# Substitutions in a minibinder against cytidine deaminase

The binder covers a mixed surface on a cytidine deaminase from the Parcubacteria group: a helix bearing hydrophobic and charged side chains, the loop leading into it, and a neighboring strand.

Target sequence: MKTVKGKQIRPSWEEMGMEMAELMAKRSVCLHYQVGASFWRGNKPLVSGYNGPPRRIVHCSEVGCAKETGDNGGKCRGAHAEMNAIVNAALHGISIGGATVYCSYRPCLECSKHLINAEVVRFVYKYDYDKELEATEMLKAAGIELLKYSDFLKALGKGVIK

Starting design, a helical minibinder of 74 residues: GYEEILELMIKLFGEYFSEAFIKQLLSTFLNDEYADDFIDFLESFFYYYGDYDEEDEEDFEELVELIKEYAKNN

Predicted structure:
């Protein structure tokens, strides 16, 4: 038998989605931005990912950021959290169409293209670090909702979002 | 070991997490640096989302101990 501690202690499924994304972000070896993403359909998690170098590639936490050291042609070694989650879905044969994505940061333009083609329906992010207006416009044109987490929770409380 | 952890994860959380997702979680967090954060997350699920009985609580306690032991060696 389980004891309910009160409604403010019990997270909603939407809060669990963001908690999962933030848990994934803790695995990131990036020295600048630790990004995590989790893909959910309703109350069922599907896949997750975090940003970082591909498997078997040296970790930025061990050798420094390539953009600062000049390694890797001065280019970031890391793949984005969203894209790593999509690749995990492909690797394991998991359908992600119709998903809501919870991510610690908003998507870049390149990830937005892939999210559209994956047929996700909503992207919820917690933090801003840089705005890519083109990503926002592309997601909007494709009919994908892009919401800041605080606004998303408010919209759920008001019944504006299903 | 890993297989025992996987079995308990499926038993306790299989209504919410697919086996593929469970394996992803284990590959991501079953190590000495992140095991405590993983346990905290699982506790949130166990306390708030399952209709778990006393036997399930014993299984969950065993799972936590197995995770901790595995993480020490990895």
């Amino acid at each position: 038998m389980k004891t309910v501690k009160g409604k403010q202690i019990r997270p909603s499924w939407e809060e669990m989605g963001m908690e999962m994304a933030e848990l994934m972000a803790k695995r990131s070896v990036c020295l600048h931005y630790q990004v995590g993403a989790s893909f959910w359909r309703g109350n069922k998690p599907l896949v997750s990912g975090y940003n970082g170098p591909p498997r078997r590639i040296v970790h930025c936490s061990e050798v420094g950021c390539a953009k600062e050291t000049g390694d890797n042609g001065g280019k970031c070694r890391g793949a984005h959290a969203e894209m790593n989650a999509i690749v995990n879905a492909a690797l394991h044969g998991i359908s992600i169409g119709g998903a809501t994505v919870y991510c610690s940061y908003r998507p870049c333009l390149e990830c937005s293209k892939h999210l559209i083609n994956a047929e996700v329906v909503r992207f919820v992010y917690k933090y801003d670090y840089d705005k890519e207006l083109e990503a926002t416009e592309m997601l909007k044109a494709a009919g994908i909702e892009l919401l800041k987490y605080s606004d998303f929770l408010k919209a759920l409380g008001k019944g504006v979002i299903k | 070991g890993y297989e025992e952890i996987l079995e308990l994860m499926i038993k306790l959380f299989g209504e919410y997490f697919s086996e593929a997702f469970i394996k992803q979680l284990l590959s991501t967090f079953l190590n000495d640096e992140y095991a405590d954060d993983f346990i905290d997350f699982l506790e949130s699920f166990f306390y708030y989302y399952g209709d778990y009985d006393e036997e399930d609580e014993e299984d969950f306690e065993e799972l936590v101990e197995l995770i901790k032991e595995y993480a020490k060696n990895n």

All structures and effects here are computed, from predictions assessed at the interface, rather than measured. Each step changes binder residues in the reference, the best design so far.

## Step 1: Y47→F/Y48→E/Y49→F

These helix 3 substitutions leave predicted binding about level. E48 keeps the backbone hydrogen bond to target R10, and F47 adds one. F49 gives up the tyrosine's hydrogen bonds to target P11 and S12 and its packing against W13 and M16, while E48 reaches W13. Gains may offset losses, and the starting design remains the reference.

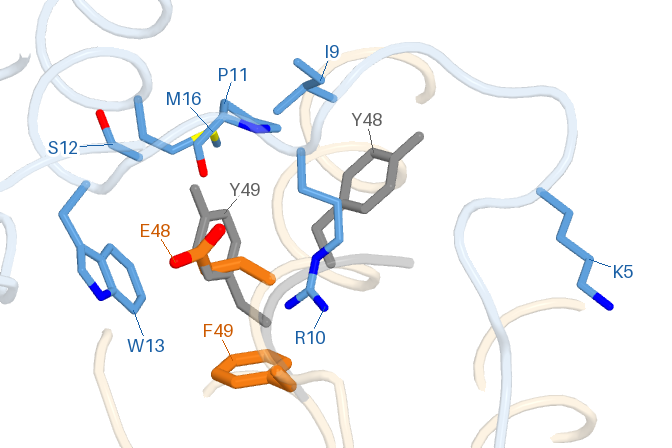
Y48→E/Y49→F near target R10, P11 and W13, with old side chains gray, new ones orange and target residues blue. Throughout, dashed lines are the polar contacts of just the one model drawn; only those that persist from model to model count as bonds in the text.

## Step 2: Y47→W

Y47→W is computed to be neutral and is not kept. The larger ring reaches target M1, where tyrosine has no lasting contact, but a probably mobile chain end may offer little.

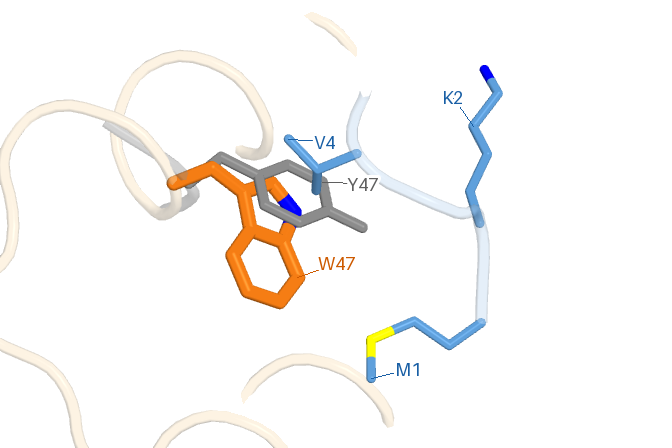
Y47→W beside target M1, K2 and V4.

## Step 3: E15→D/Y47→F

Predicted binding is essentially unchanged, so the reference stands. In helix 1, D15 retains the backbone hydrogen bond to target K44, which apparently tolerates a shorter side chain. F47 only grazes target K7.

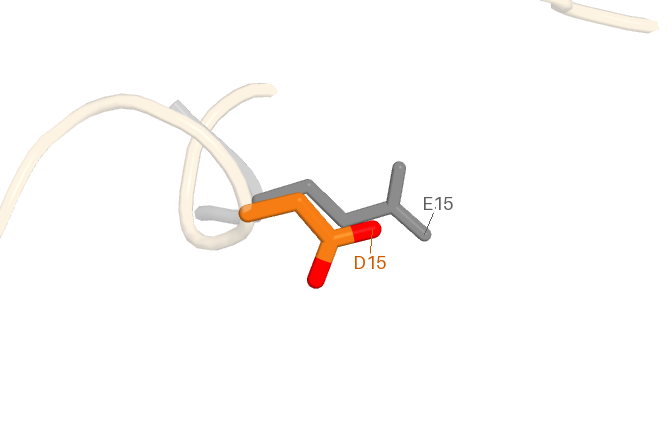
E15→D, with no target residue near enough to draw.

## Step 4: F29→V/F41→S/Y48→G

This set is predicted to diminish binding sharply and is dropped. In the reference, F29 in helix 2 and F41 in helix 3 cover target M16, M20, L23 and M24, while Y48 lies against the target's loop. The variant cannot be placed reliably, plausibly because so much aromatic surface is gone.

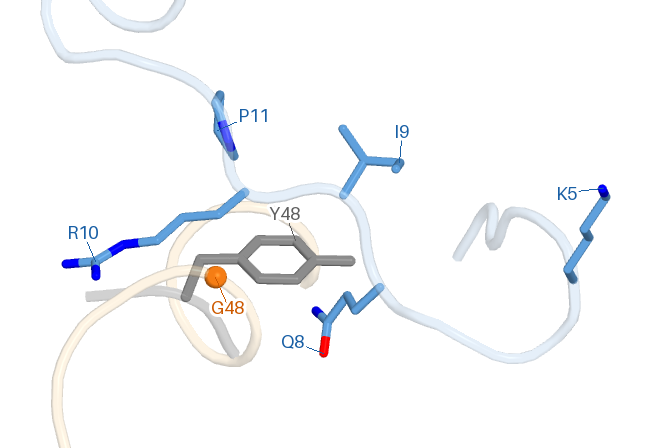
Y48→G near target Q8, R10 and P11.

## Step 5: T28→E

T28→E, in helix 2, is predicted to boost binding. Threonine rests against target M24 and R27. Glutamate leaves M24 but keeps the packing and backbone hydrogen bond with R27, adding a salt bridge to it, plus packing and a hydrogen bond with target Y50. Its charge and reach seem to suit this pair of hydrogen bond donors. This design becomes the reference.

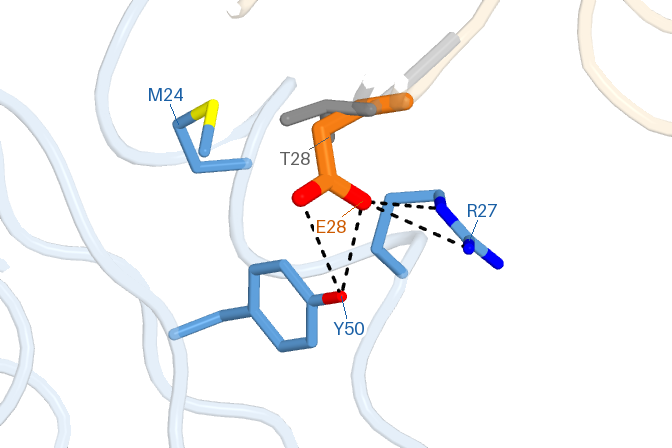
T28→E among target M24, R27 and Y50.

## Step 6: E28→I/Y49→M

The pair is computed to be strongly unfavorable and is discarded. No dependable complex emerges, so the explanation is inferred: isoleucine cannot form the salt bridge to target R27, and methionine lacks the ring and hydroxyl that Y49 presents to target P11, S12 and W13.

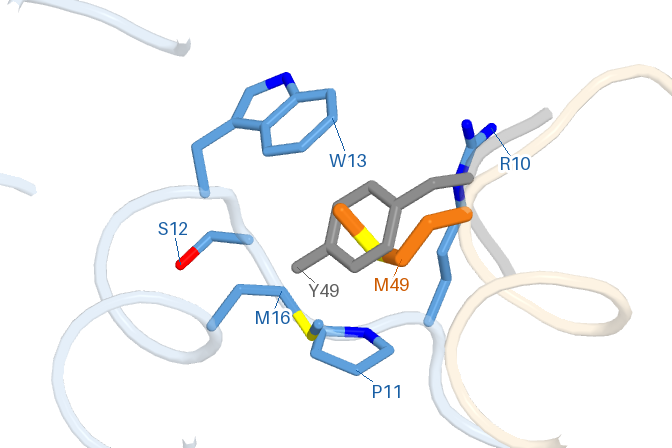
Y49→M near target P11, S12, W13 and M16.

## Step 7: F17→Y/E28→T/Y49→F

Together these are predicted to diminish binding greatly, and none is kept. The binder's placement becomes uncertain. Threonine undoes step 5, F49 lacks a hydroxyl for the target's backbone, and loop residue 17 gains a polar group near target M20 and P45. Their separate costs are unknown.

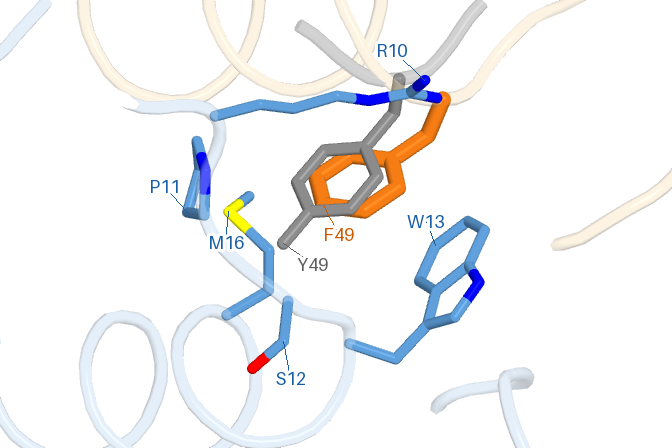
Y49→F near target P11, S12, W13 and M16.

## Step 8: F21→I/E28→D/F41→I

The computed effect is highly unfavorable, and the reference holds. D28 preserves the bonds to target R27 and Y50. However, I21 in helix 2 loses target M20 and L46, and I41 loses M20 and L23. Isoleucine is hydrophobic, but probably too short to cover what the rings do.

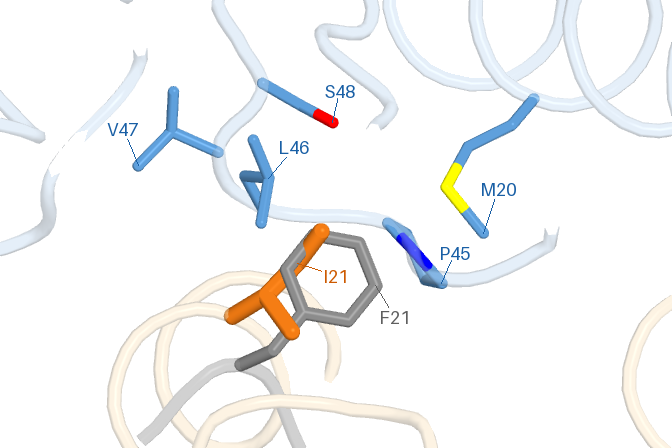
F21→I beside target M20, P45, L46 and V47.

## Step 9: E15→D/F29→Y/Y48→H

This combination is computed to be very unfavorable and is set aside. No trustworthy bound structure results. D15 is tolerated in step 3, so suspicion falls on the new hydroxyl near target L23 and M24, or on the smaller ring beside target R10 and P11.

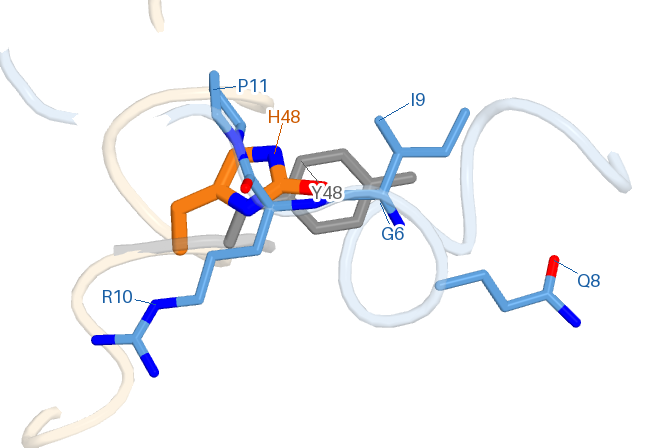
Y48→H near target Q8, R10 and P11.

## Step 10: Y34→F

Y34→F, in a binder loop, makes no appreciable difference to predicted binding and is not adopted. Either ring lies against target R27, suggesting that the hydroxyl is dispensable.

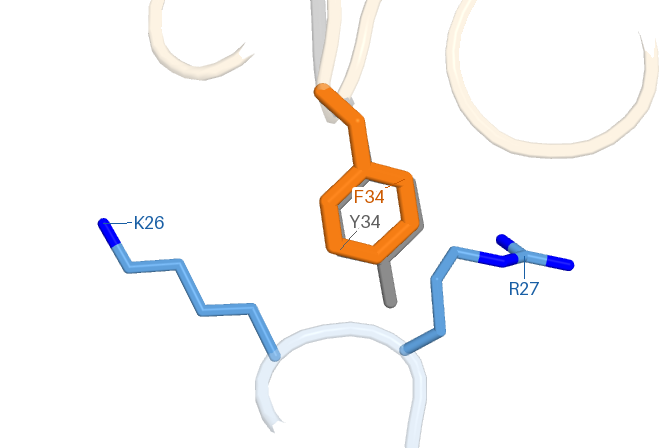
Y34→F beside target K26 and R27.

## Step 11: Y16→V/F17→W/E28→V

These substitutions are predicted to diminish binding substantially and go no further. V16 in helix 1 loses the tyrosine's packing against target W13 and N43, and W17 keeps target P45 but loses M20. V28 still touches target R27 and Y50, without glutamate's side-chain bonds. Any of these losses could contribute.

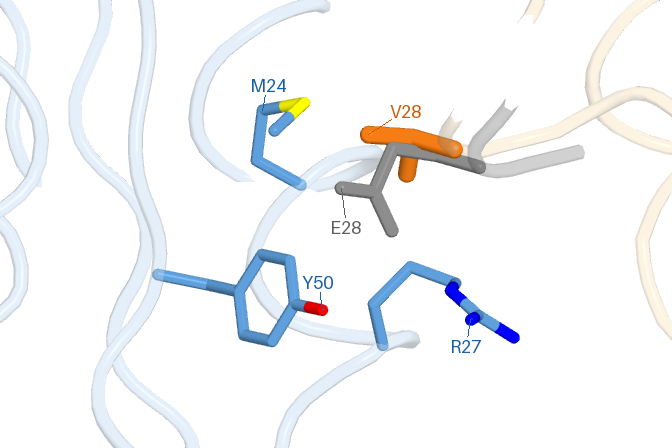
E28→V among target M24, R27 and Y50.

## Step 12: S44→K/Y49→N

This helix 3 pair is computed to be favorable. Where serine hardly reaches the target, binder K44 lays its chain along target M16 and forms a salt bridge with E19. N49 keeps only target W13 from the tyrosine's broad network. The lysine may outweigh that loss, though neither substitution is tested alone. Both enter the reference.

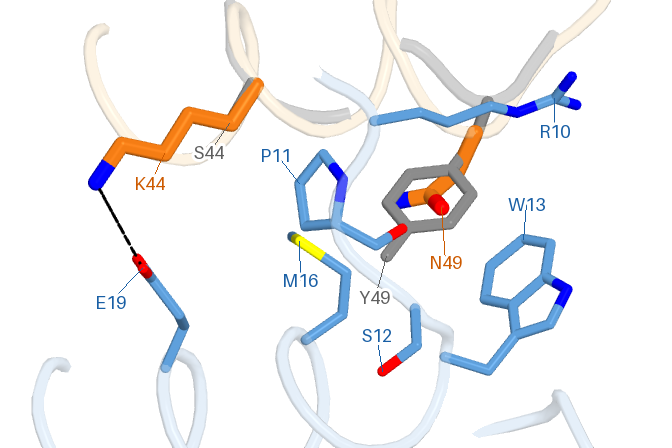
S44→K/Y49→N near target W13, M16 and E19.

## Step 13: Q24→I/V64→I

The change is predicted to diminish binding and is not retained. Q24 in helix 2 hydrogen-bonds to the backbone of target S48, whereas isoleucine leans on target H92. Position 64 in helix 4 has no persistent target contact either way, making the lost bond the likelier cause.

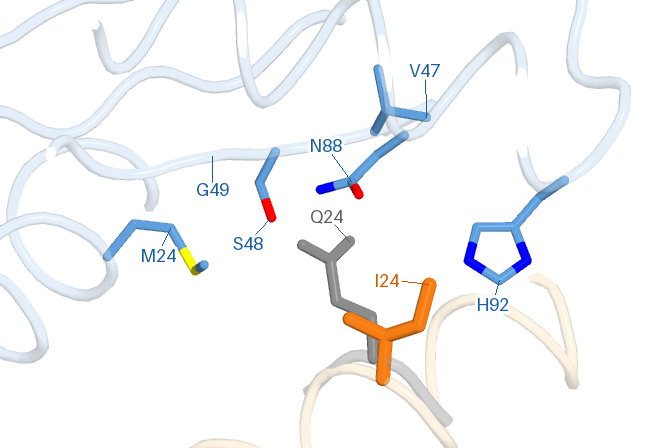
Q24→I near target V47, S48 and H92.

## Step 14: Y34→D/Y48→E/N49→F

This set is computed to be markedly unfavorable, so the reference stays. D34 gains a salt bridge to target R27 but leaves K26, and binder E28 stops packing against R27. E48 largely withdraws from target R10 and P11. New packing of F49 against target P11 and M16 apparently cannot compensate.

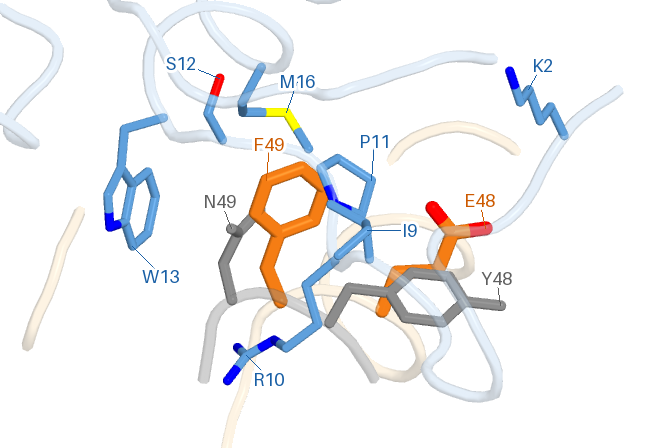
Y48→E/N49→F near target R10, P11, W13 and M16.

## Step 15: Y34→F/Y48→R/E57→Y

These substitutions are predicted to boost binding, and all are carried forward. Y48 lies against target R10 and P11; R48 instead hydrogen-bonds to the P11 backbone and stretches along S12, W13 and M16. F34 keeps the tyrosine's contacts, and Y57 in helix 4 only brushes target M1 and K2. Arginine, a long chain with a hydrogen-bonding tip, plausibly suits this site, but its effect is not isolated.

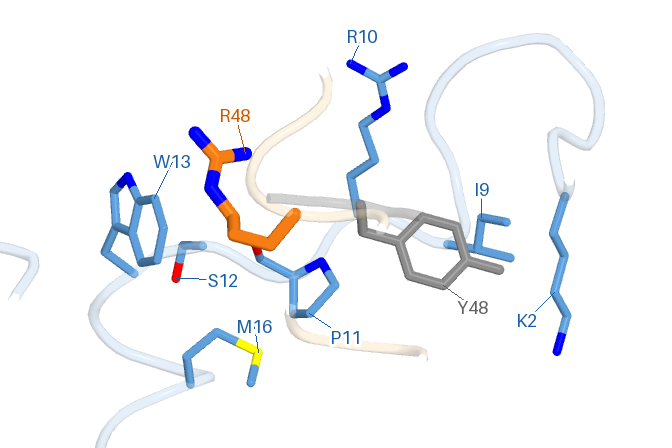
Y48→R beside target P11, S12, W13 and M16.

## Step 16: E43→R

E43→R is computed to have little effect and is left out. Neither side chain at this helix 3 position steadily engages the target, which may explain why reversing the charge is tolerated.

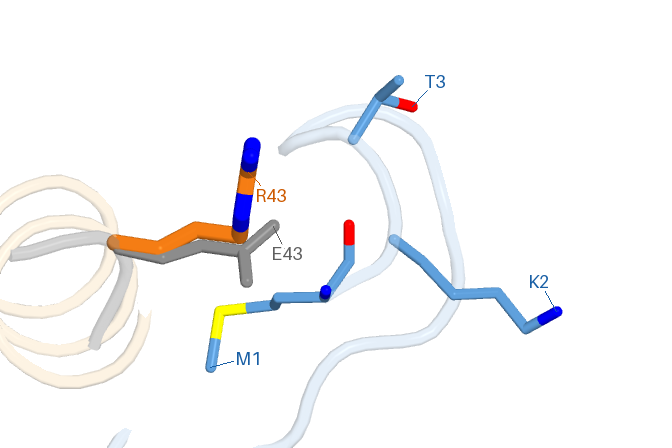
E43→R with target M1, K2 and T3.

## Step 17: F34→D/R48→Q

The pair is computed to be unfavorable and is dropped. D34 trades ring packing against target K26 and R27 for a salt bridge to R27. Q48 keeps the bond to target P11 and adds one to R10, but loses S12 and M16. As in step 14, new polar contacts seem not to repay lost packing.

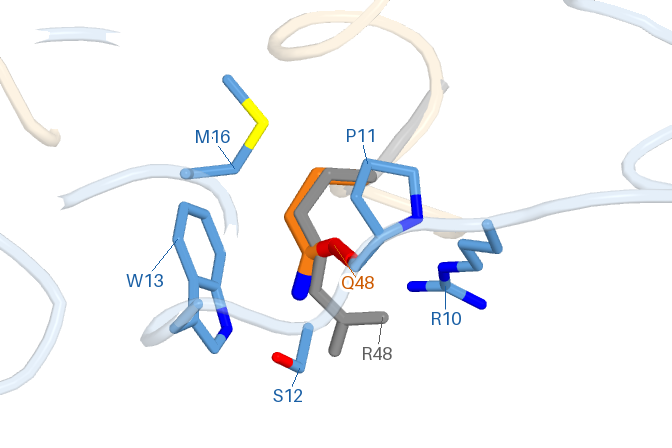
R48→Q near target R10, P11, W13 and M16.

## Step 18: E15→W/F41→N

This change is predicted to diminish binding, and the reference stands. Position 15 only skims target K44 with either side chain. N41 keeps target L23 but loses M16, E19 and M20, probably because a small amide covers this mostly hydrophobic patch poorly.

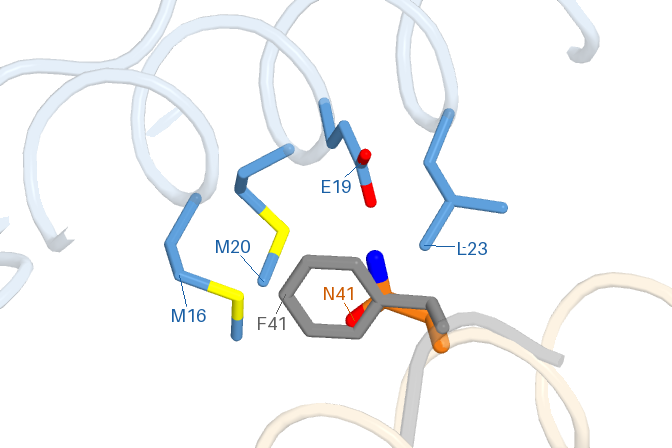
F41→N facing target M16, E19, M20 and L23.

## The resulting design

The best design comes from step 15 and carries T28→E/Y34→F/S44→K/Y48→R/Y49→N/E57→Y. It is predicted to bind far better than the start, with a confidently modelled interface.

Final sequence: GYEEILELMIKLFGEYFSEAFIKQLLSEFLNDEFADDFIDFLEKFFYRNGDYDEEDYEDFEELVELIKEYAKNN

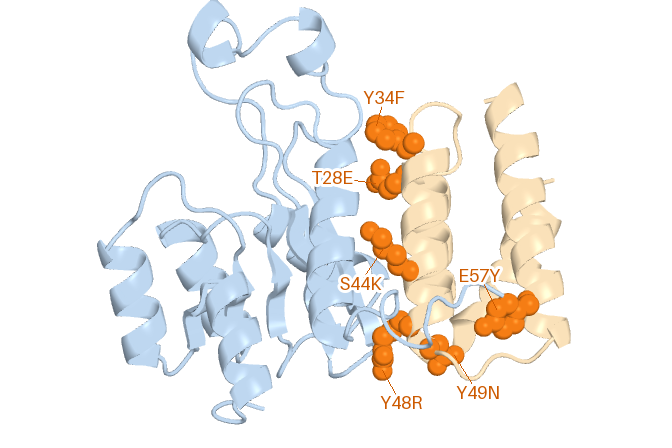
The final complex, with the target pale blue, the binder pale orange and side chains that differ from the start as orange spheres.

## What this target wants

The predictions favor an aromatic core. Binder F21, F29, F41 and F45 cover the target helix from W13 to M24, while Y16, F17 and F21 extend toward the neighboring strand. Position 34 suits a ring, either F or Y, against target K26 and R27.

Around that core they favor long polar side chains with specific partners: binder E28 for target R27 and Y50, Q24 for the target's S48 backbone, binder K44 for target E19, and R48, alongside N49, for the target's P11 to M16 stretch. Only the gain from E28 is shown by a lone substitution.

The predictions argue against shrinking the core rings, placing hydrophobic residues at 24 or 28, and putting aspartate at 34, although this evidence comes from combined substitutions. Peripheral changes at binder positions 43 and 47 are expected to matter little.